# Design review: a minibinder against PTS sugar transporter subunit IIB

The target is PTS sugar transporter subunit IIB from Erysipelotrichaceae.

Target sequence: MRILLTCCMGMSTSLLVESMHQTAKKHHQEHQIWCIDQEQVEKEVQHCDVLLLGPQIRHTYKRLYKAYASFVPVIMIDAQAYGRLDGEMVLNQAMEAIRQYKENGNYLDFNEEEWKV

Starting binder sequence: GRLERRARRALARFYRRYAAFASPVYALLALLFLAARAKGREEEYERFYSEVDRASMRVFRKIERIEDFIDELFN

A model of the two together, with the target as the first chain:
């Protein structure tokens, strides 16, 4: 699977990508996992199966979803998994998003009710 | 119109500046996690991270209200 993470020149997202690579290797899985600056998304998004957003750019979620959700699942990375650099949880999150996108289209990409408190 | 485009461009500039500010904060948090893990203090880190993440979420919600208002004003 081709898993694209967006960052803003952030080392934290690169460390998470490394953790995800180690998880894939442990399970003998071949995934393409990389991160880019959010301003490069337009050039890269057509080459991925899922677009993951880090918490430092959560304010861009609605805009990126509107632009790209018709092509790929667009999801926010689980905040706690991001903070722990939990590559296994994020990899599972990405794979589940791809699976559900194939079943339901964009149903799980944005849940407005989860953002209302 | 011209005013709408100016407002949306100003908001886009703000988003870029906020991300540039937030990125090193999360980079520092990642380094603190690694240090906390090495010292067996991950639980303390997780509480601290949750506090910072909640503060970030509060900022996001205020920005989202501004964007919603722009959408209402020009639609």
């Amino acid at each position: 699977m081709r898993i694209l993470l967006t960052c803003c020149m952030g080392m934290s997202t690169s460390l998470l990508v490394e953790s995800m690579h180690q998880t894939a290797k442990k399970h003998h899985q071949e995934h393409q996992i990389w991160c880019i600056d959010q301003e490069q998304v337009e050039k890269e998004v057509q080459h991925c199966d899922v677009l993951l957003l880090g918490p430092q750019i959560r304010h861009t979620y609605k805009r990126l979803y509107k632009a790209y959700a018709s092509f790929v699942p667009v999801i926010m990375i689980d905040a706690q998994a991001y903070g722990r650099l939990d590559g296994e949880m994020v990899l599972n999150q990405a794979m589940e998003a791809i699976r559900q996108y194939k079943e339901n289209g964009n149903y799980l990409d944005f849940n407005e009710e989860e953002w209302k408190v | 119109g011209r005013l709408e485009r100016r407002a949306r461009r100003a908001l886009a500039r703000f988003y870029r500046r906020y991300a540039a500010f937030a990125s090193p904060v999360y980079a520092l948090l990642a380094l603190l996690f690694l240090a906390a893990r090495a010292k067996g203090r991950e639980e303390e880190y997780e509480r601290f991270y949750s506090e910072v993440d909640r503060a970030s979420m509060r900022v996001f919600r205020k920005i989202e209200r501004i964007e919603d208002f722009i959408d209402e004003l020009f639609n």

All structures and binding effects described here are computed predictions, not measurements.

## 1. E to D at position 46

In the prediction, E to D at position 46 likely favors complex formation. On the binder's second helix, E46 rests against target R84, whereas D46 forms a salt bridge with it. The shorter side chain appears to place its charge better, although binder S50 loses a hydrogen bond to target Q80. This variant becomes the baseline.

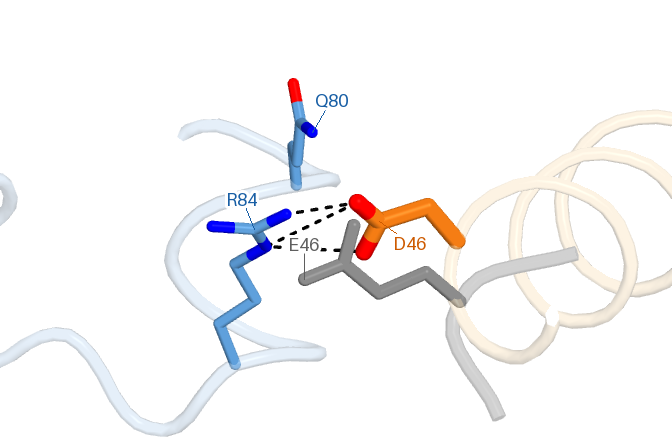
E to D at position 46 near target Q80 and R84, with the old side chain gray, the new one orange and target residues blue. In every panel, a dashed line is a polar contact in that particular model; some don't hold up in repeat predictions, and the text doesn't count them.

## 2. L to F at position 31

On this prediction, L to F at position 31 would make binding little different. L31, on the first helix, lies against target M11. The larger ring finds no steady partner, and binder A27 also loses touch with M11, at no evident cost. The baseline keeps L31.

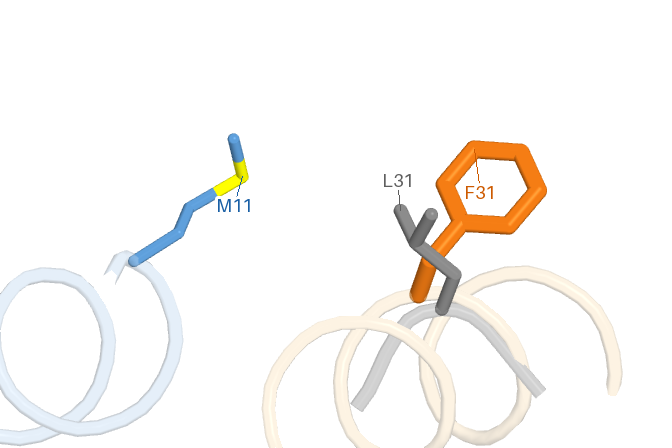
L to F at position 31 beside target M11.

## 3. F to R at position 33

Think of F to R at position 33 as a large downgrade to predicted binding. F33, on the first helix, lies against target R84 and L85; with arginine, the binder cannot be placed reliably. Losing a hydrophobic ring while bringing positive charge toward R84 is a plausible cause. F33 stays.

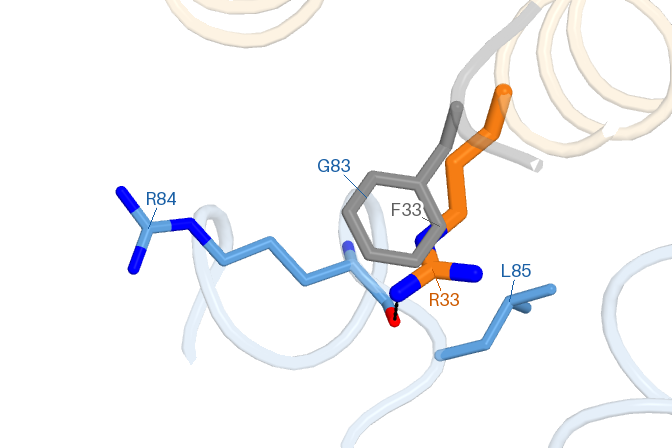
F to R at position 33 with target G83, R84 and L85.

## 4. Y to R at position 26

As modelled, Y to R at position 26 likely disfavors complex formation by a wide margin. The first-helix tyrosine nestles against target P55, Q56 and Y82. The arginine variant yields no trustworthy bound structure, suggesting that a flexible, charged chain cannot stand in for the ring. Y26 stays.

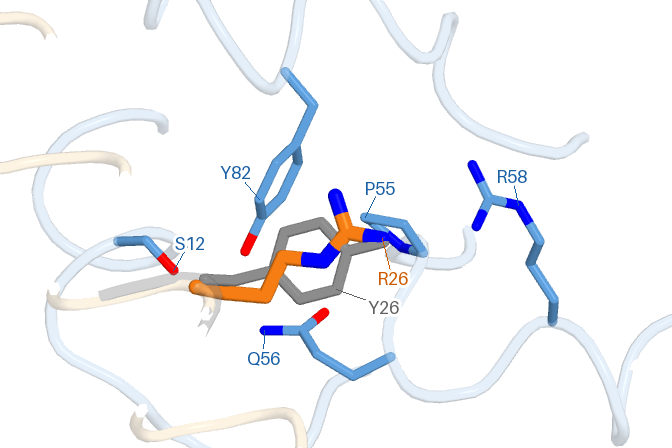
Y to R at position 26 among target S12, P55, Q56, R58 and Y82.

## 5. A to L at position 30 and F to Y at position 33

On this prediction, A to L at position 30 with F to Y at position 33 would make binding weaker. L30 retains alanine's contacts with target S12 and L85 and also reaches Y82 and G83. Binder Y33 keeps target R84 but loses L85. Crowding by leucine or the added hydroxyl could be responsible, but the variant does not separate them. Neither is kept.

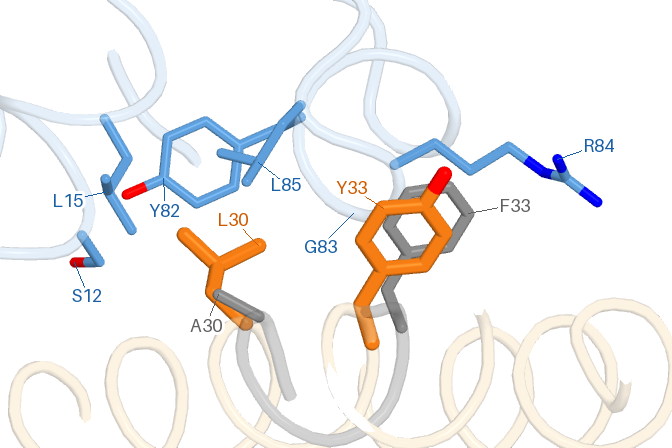
A to L at position 30 and F to Y at position 33 with target S12, Y82, G83, R84 and L85.

## 6. A to K at position 22

Think of A to K at position 22 as neutral for predicted binding. Like alanine, this first-helix lysine touches target Q56, and it adds hydrogen bonds to the target backbone at P55 and Q56. Losses elsewhere, including the hydrogen bond from binder S56 to target R58, may offset them. The baseline keeps A22.

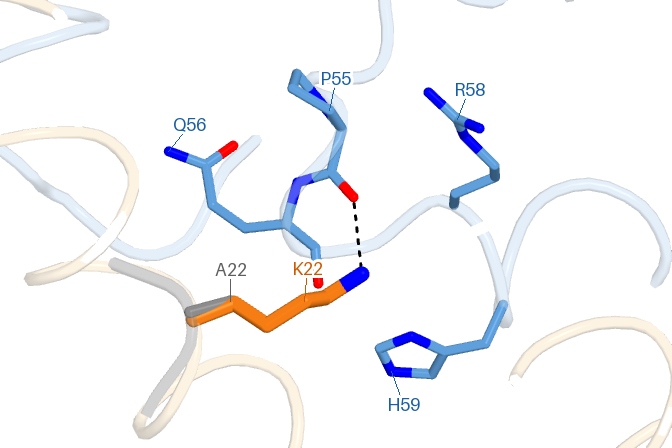
A to K at position 22 near target P55, Q56, R58 and H59.

## 7. A to S at position 30

A to S at position 30 likely leaves modelled complex formation unaffected. Both residues sit against target S12 and L85, and the hydroxyl adds no hydrogen bond to the target. Serine is probably small enough to fit the same space. A30 remains.

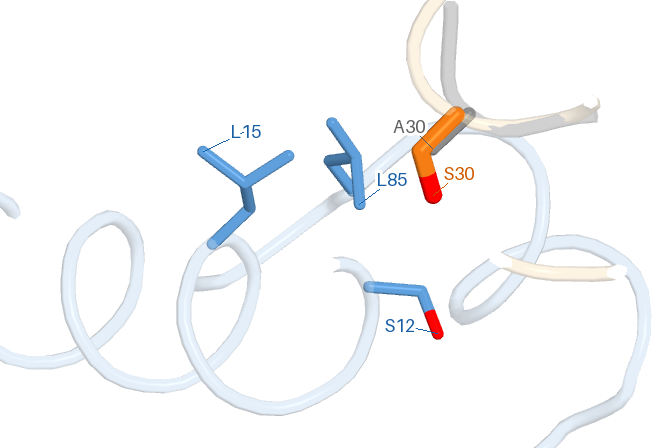
A to S at position 30 with target S12, L15 and L85.

## 8. R to K at position 61

On this prediction, R to K at position 61 would leave binding much the same. In the baseline, this second-helix arginine hydrogen-bonds to the backbone of target W115 and touches K116 and V117. Lysine retains only K116, so the other contacts with the target's C-terminal end seem to contribute little. R61 remains.

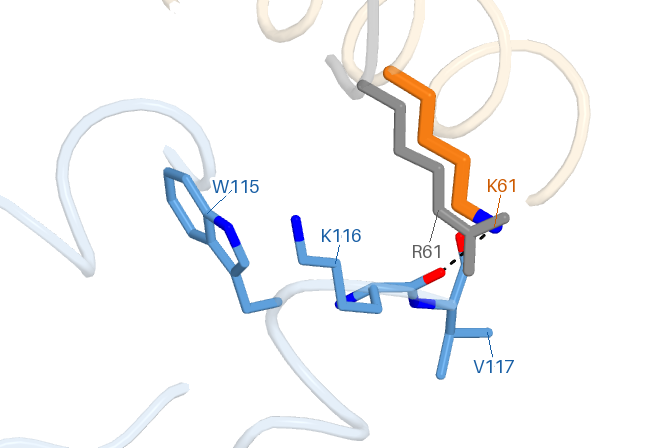
R to K at position 61 beside target W115, K116 and V117.

## 9. D to E at position 68

Think of D to E at position 68 as a neutral replacement for computed binding. D68, late in the second helix, only grazes target K62. Despite its longer reach, glutamate makes no lasting contact with the target. The baseline keeps D68.

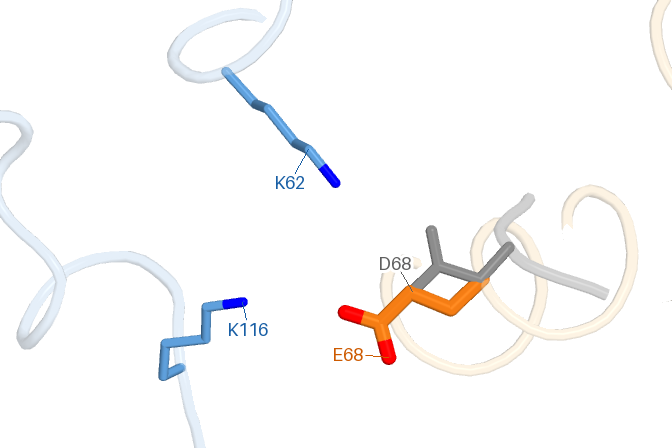
D to E at position 68 with target K62 and K116.

## 10. L to I at position 34

L to I at position 34 is expected to leave complex formation essentially unaffected. Either isomer reaches from the first helix to target L85, suggesting that this hydrophobic contact tolerates different branching. L34 stays.

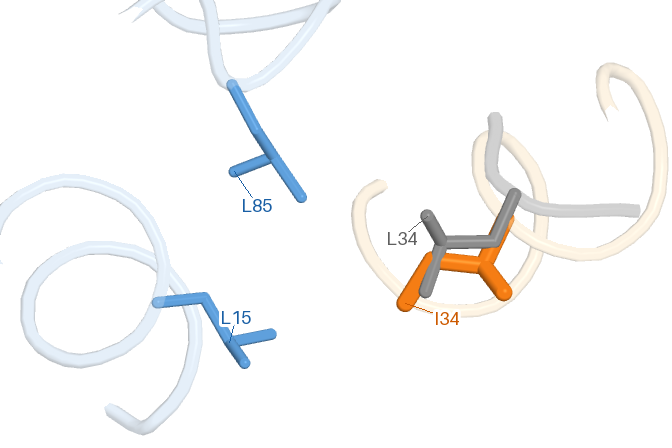
L to I at position 34 near target L15 and L85.

## 11. Y to F at positions 15 and 26

On this prediction, Y to F at both positions 15 and 26 would make binding weaker. The rings keep their partners: target H59 for position 15, and target P55, Q56 and Y82 for position 26. These contacts do not explain the decline. At least one hydroxyl presumably matters, though which is unresolved. Both tyrosines stay.

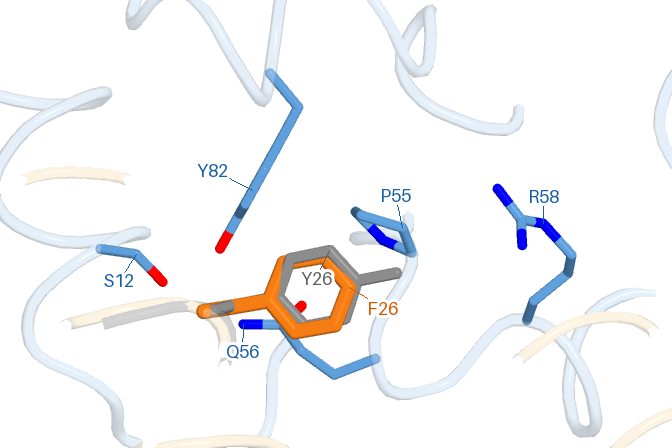
Y to F at position 26 among target S12, P55, Q56, R58 and Y82.

## 12. A to D at position 27

Think of A to D at position 27 as an upgrade to predicted binding. A27, on the first helix, touches only target M11. Aspartate meets both G10 and M11, and hydrogen-bonds to the target backbone at M11 and S12 and to the S12 side chain.

These target residues lie where a loop enters a helix. Exposed backbone NH groups at the start of a helix commonly welcome a negative charge, which probably explains the gain. D27 joins D46 in the baseline.

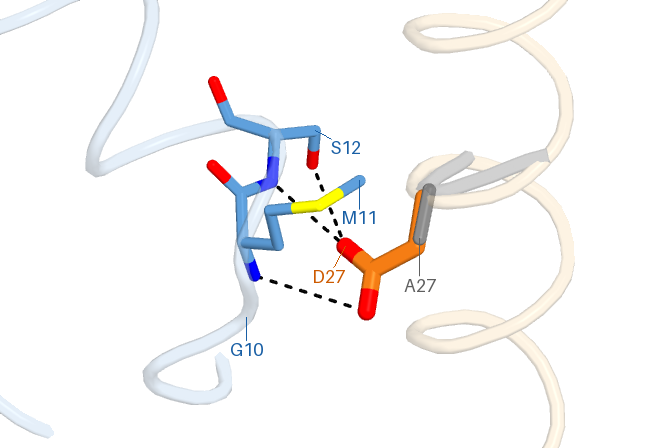
A to D at position 27 with target G10, M11 and S12.

## 13. E to N at position 64

In the model, E to N at position 64 likely leaves complex formation unaffected. E64, on the second helix, just brushes target K116, while asparagine settles against target W115. Binder S56 meanwhile loses its hydrogen bond to target R58. The exchange brings no clear advantage, and the baseline keeps E64.

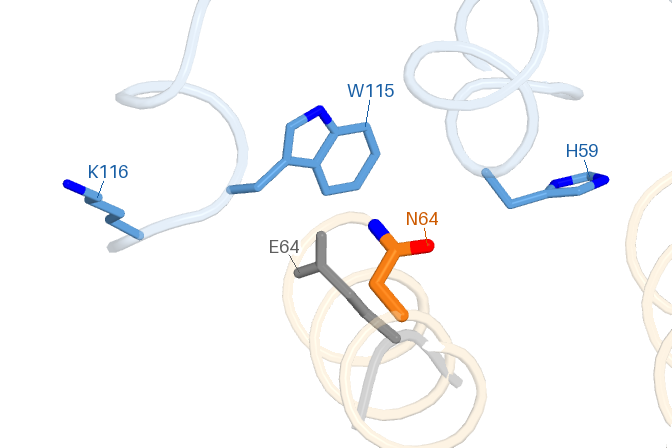
E to N at position 64 near target H59, W115 and K116.

## 14. S to F at position 56

On this prediction, S to F at position 56 would make binding stronger. The second-helix serine hydrogen-bonds to target R58, which phenylalanine only skims, and binder Y15 loses its backbone hydrogen bond with target H59. The contacts therefore do not account for the gain; better packing within the binder is one possibility. F56 enters the baseline.

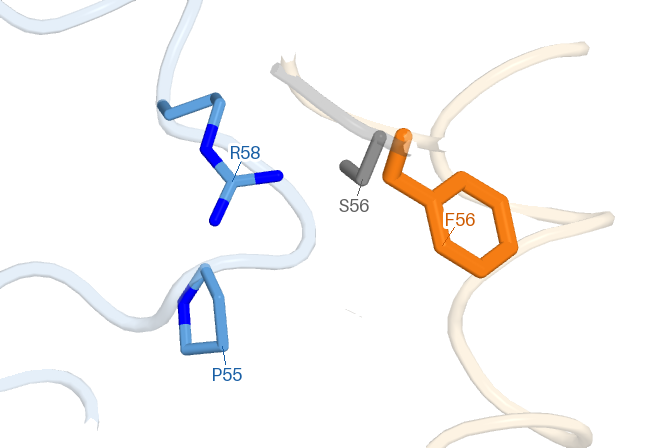
S to F at position 56 beside target P55 and R58.

## 15. Y to K at position 18

Think of Y to K at position 18 as a downgrade to modelled binding. Y18, on the first helix, lightly touches target Q56, R58 and H59; lysine keeps only the faint contacts with Q56 and H59. Losing the ring or adding positive charge near R58 may outweigh a new salt bridge between binder D68 and target K62. Y18 stays.

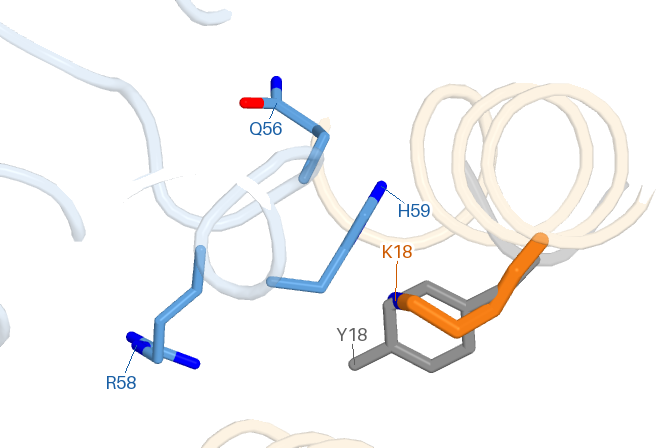
Y to K at position 18 with target Q56, R58 and H59.

## 16. E to N at position 64, with F56 present

On the baseline carrying F56, E to N at position 64 likely leaves predicted complex formation unaffected. Here E64 has a salt bridge with target K62, which asparagine scarcely reaches. Binder D68 picks up a bridge to that lysine, possibly compensating. The baseline is unchanged.

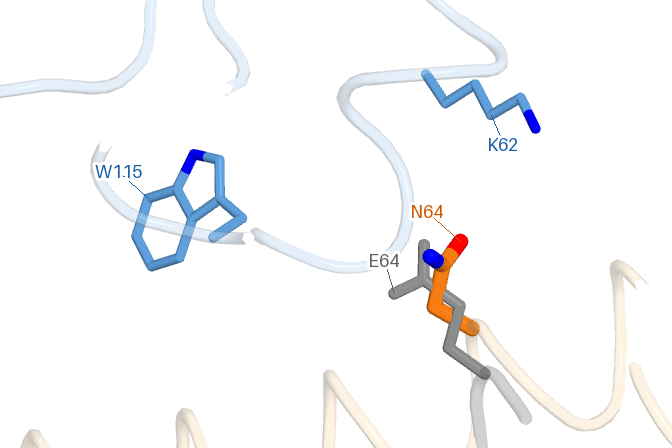
E to N at position 64 near target K62 and W115.

## 17. M to R at position 57

On this prediction, M to R at position 57 would make little difference to binding. Both side chains extend from the second helix to lie against target R58. Arginine gains a salt bridge with target E114 but brings its positive charge close to R58, so attraction and repulsion may cancel. M57 remains.

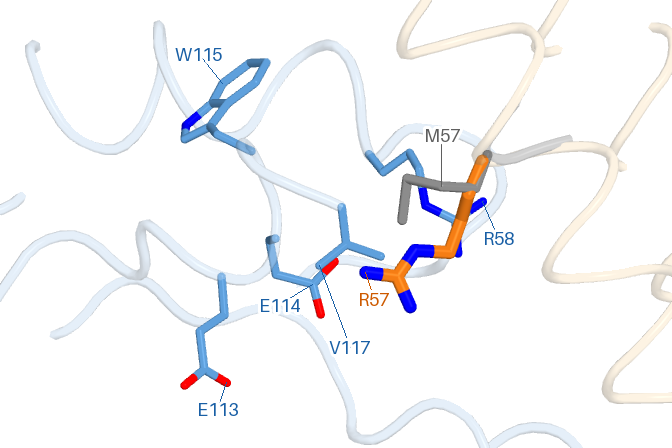
M to R at position 57 with target R58, E113, E114, W115 and V117.

## 18. F to D at position 60 and E to N at position 64

Think of F to D at position 60 with E to N at position 64 as an upgrade to computed binding. D60 preserves the ring's contacts with target R58, H59 and W115, adding a salt bridge to R58 and a hydrogen bond to H59. Binder N64 gives up glutamate's bridge to target K62, hydrogen-bonds to the H59 backbone and rests on W115.

Nearby, binder Y15 and D53 gain backbone hydrogen bonds with target H59 and R58 respectively, while binder Y49 loses its hold on target A79. Since N64 alone is neutral, the gain probably depends on D60, either by itself or in cooperation with N64. Both enter the baseline.

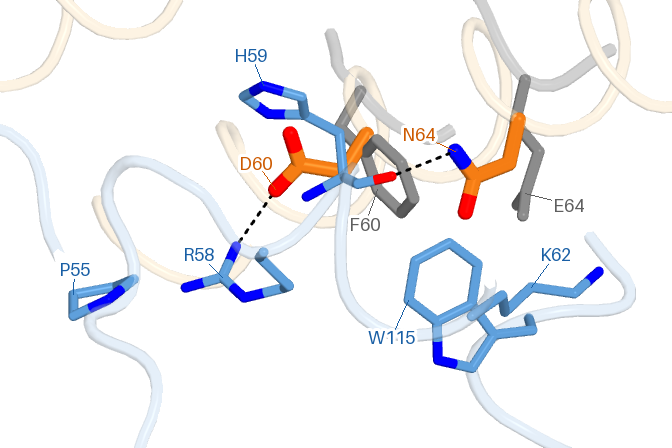
F to D at position 60 and E to N at position 64 among target P55, R58, H59, K62 and W115.

## 19. A to L at position 20

As computed, A to L at position 20 likely leaves complex formation unaffected. Either residue at this first-helix site makes only glancing contact with target C8, so the extra bulk appears to go unused. The baseline keeps A20.

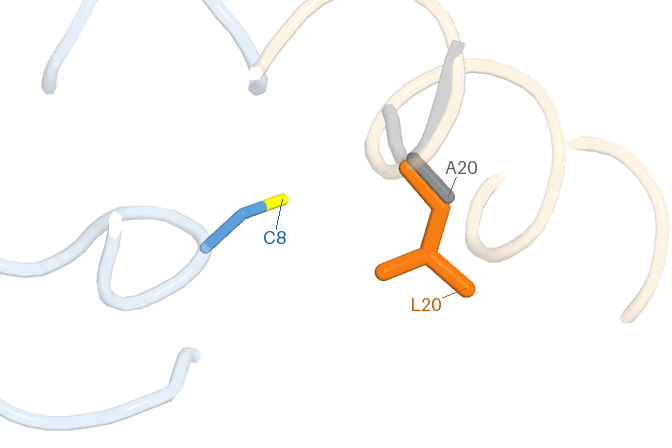
A to L at position 20 beside target C8.

## The resulting design and what the predictions favor

The best design is variant 18, which carries D27, D46, F56, D60 and N64. Its predicted binding is far better than that of the starting design, and its interface is modelled with confidence.

Final binder sequence: GRLERRARRALARFYRRYAAFASPVYDLLALLFLAARAKGREEEYDRFYSEVDRAFMRVDRKINRIEDFIDELFN

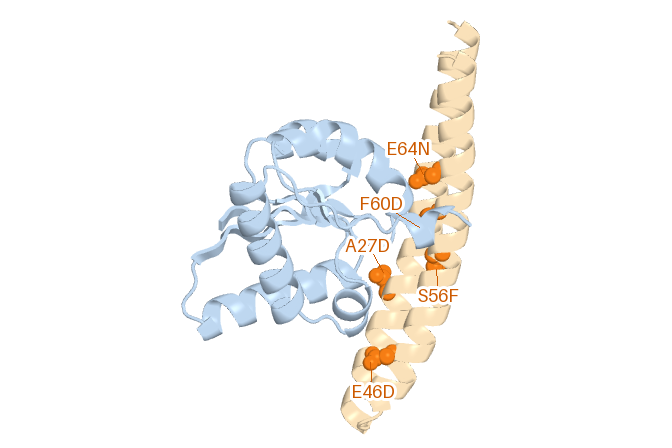
The whole final complex, with the target pale blue, the binder pale orange and side chains that differ from the start as orange spheres.

The predictions favor short acidic side chains facing the target's positive charges and hydrogen-bond donors. Binder D27 meets the start of the target helix at M11 and S12, binder D46 pairs with target R84, and binder D53 and D60 share target R58. Binder N64 bonds to the backbone of target H59, but features in a gain only alongside D60.

They also favor aromatic rings on the first helix: Y26 against target P55 and Y82, and F33 against target R84 and L85. Tyrosines at binder positions 15 and 18, beside target H59, are worth retaining. Position 30 accepts a small residue, alanine or serine, and position 34 accepts leucine or isoleucine. Phenylalanine is preferred to serine at position 56, for reasons the contacts leave open.

Above all, the predictions argue against arginine at binder positions 26 and 33. They also disfavor lysine at 18, combining L30 with Y33, and removing the hydroxyls at 15 and 26 together. Extra bulk at 20 or 31 and added positive charge at 22 or 57 bring no expected benefit, even where new bonds appear.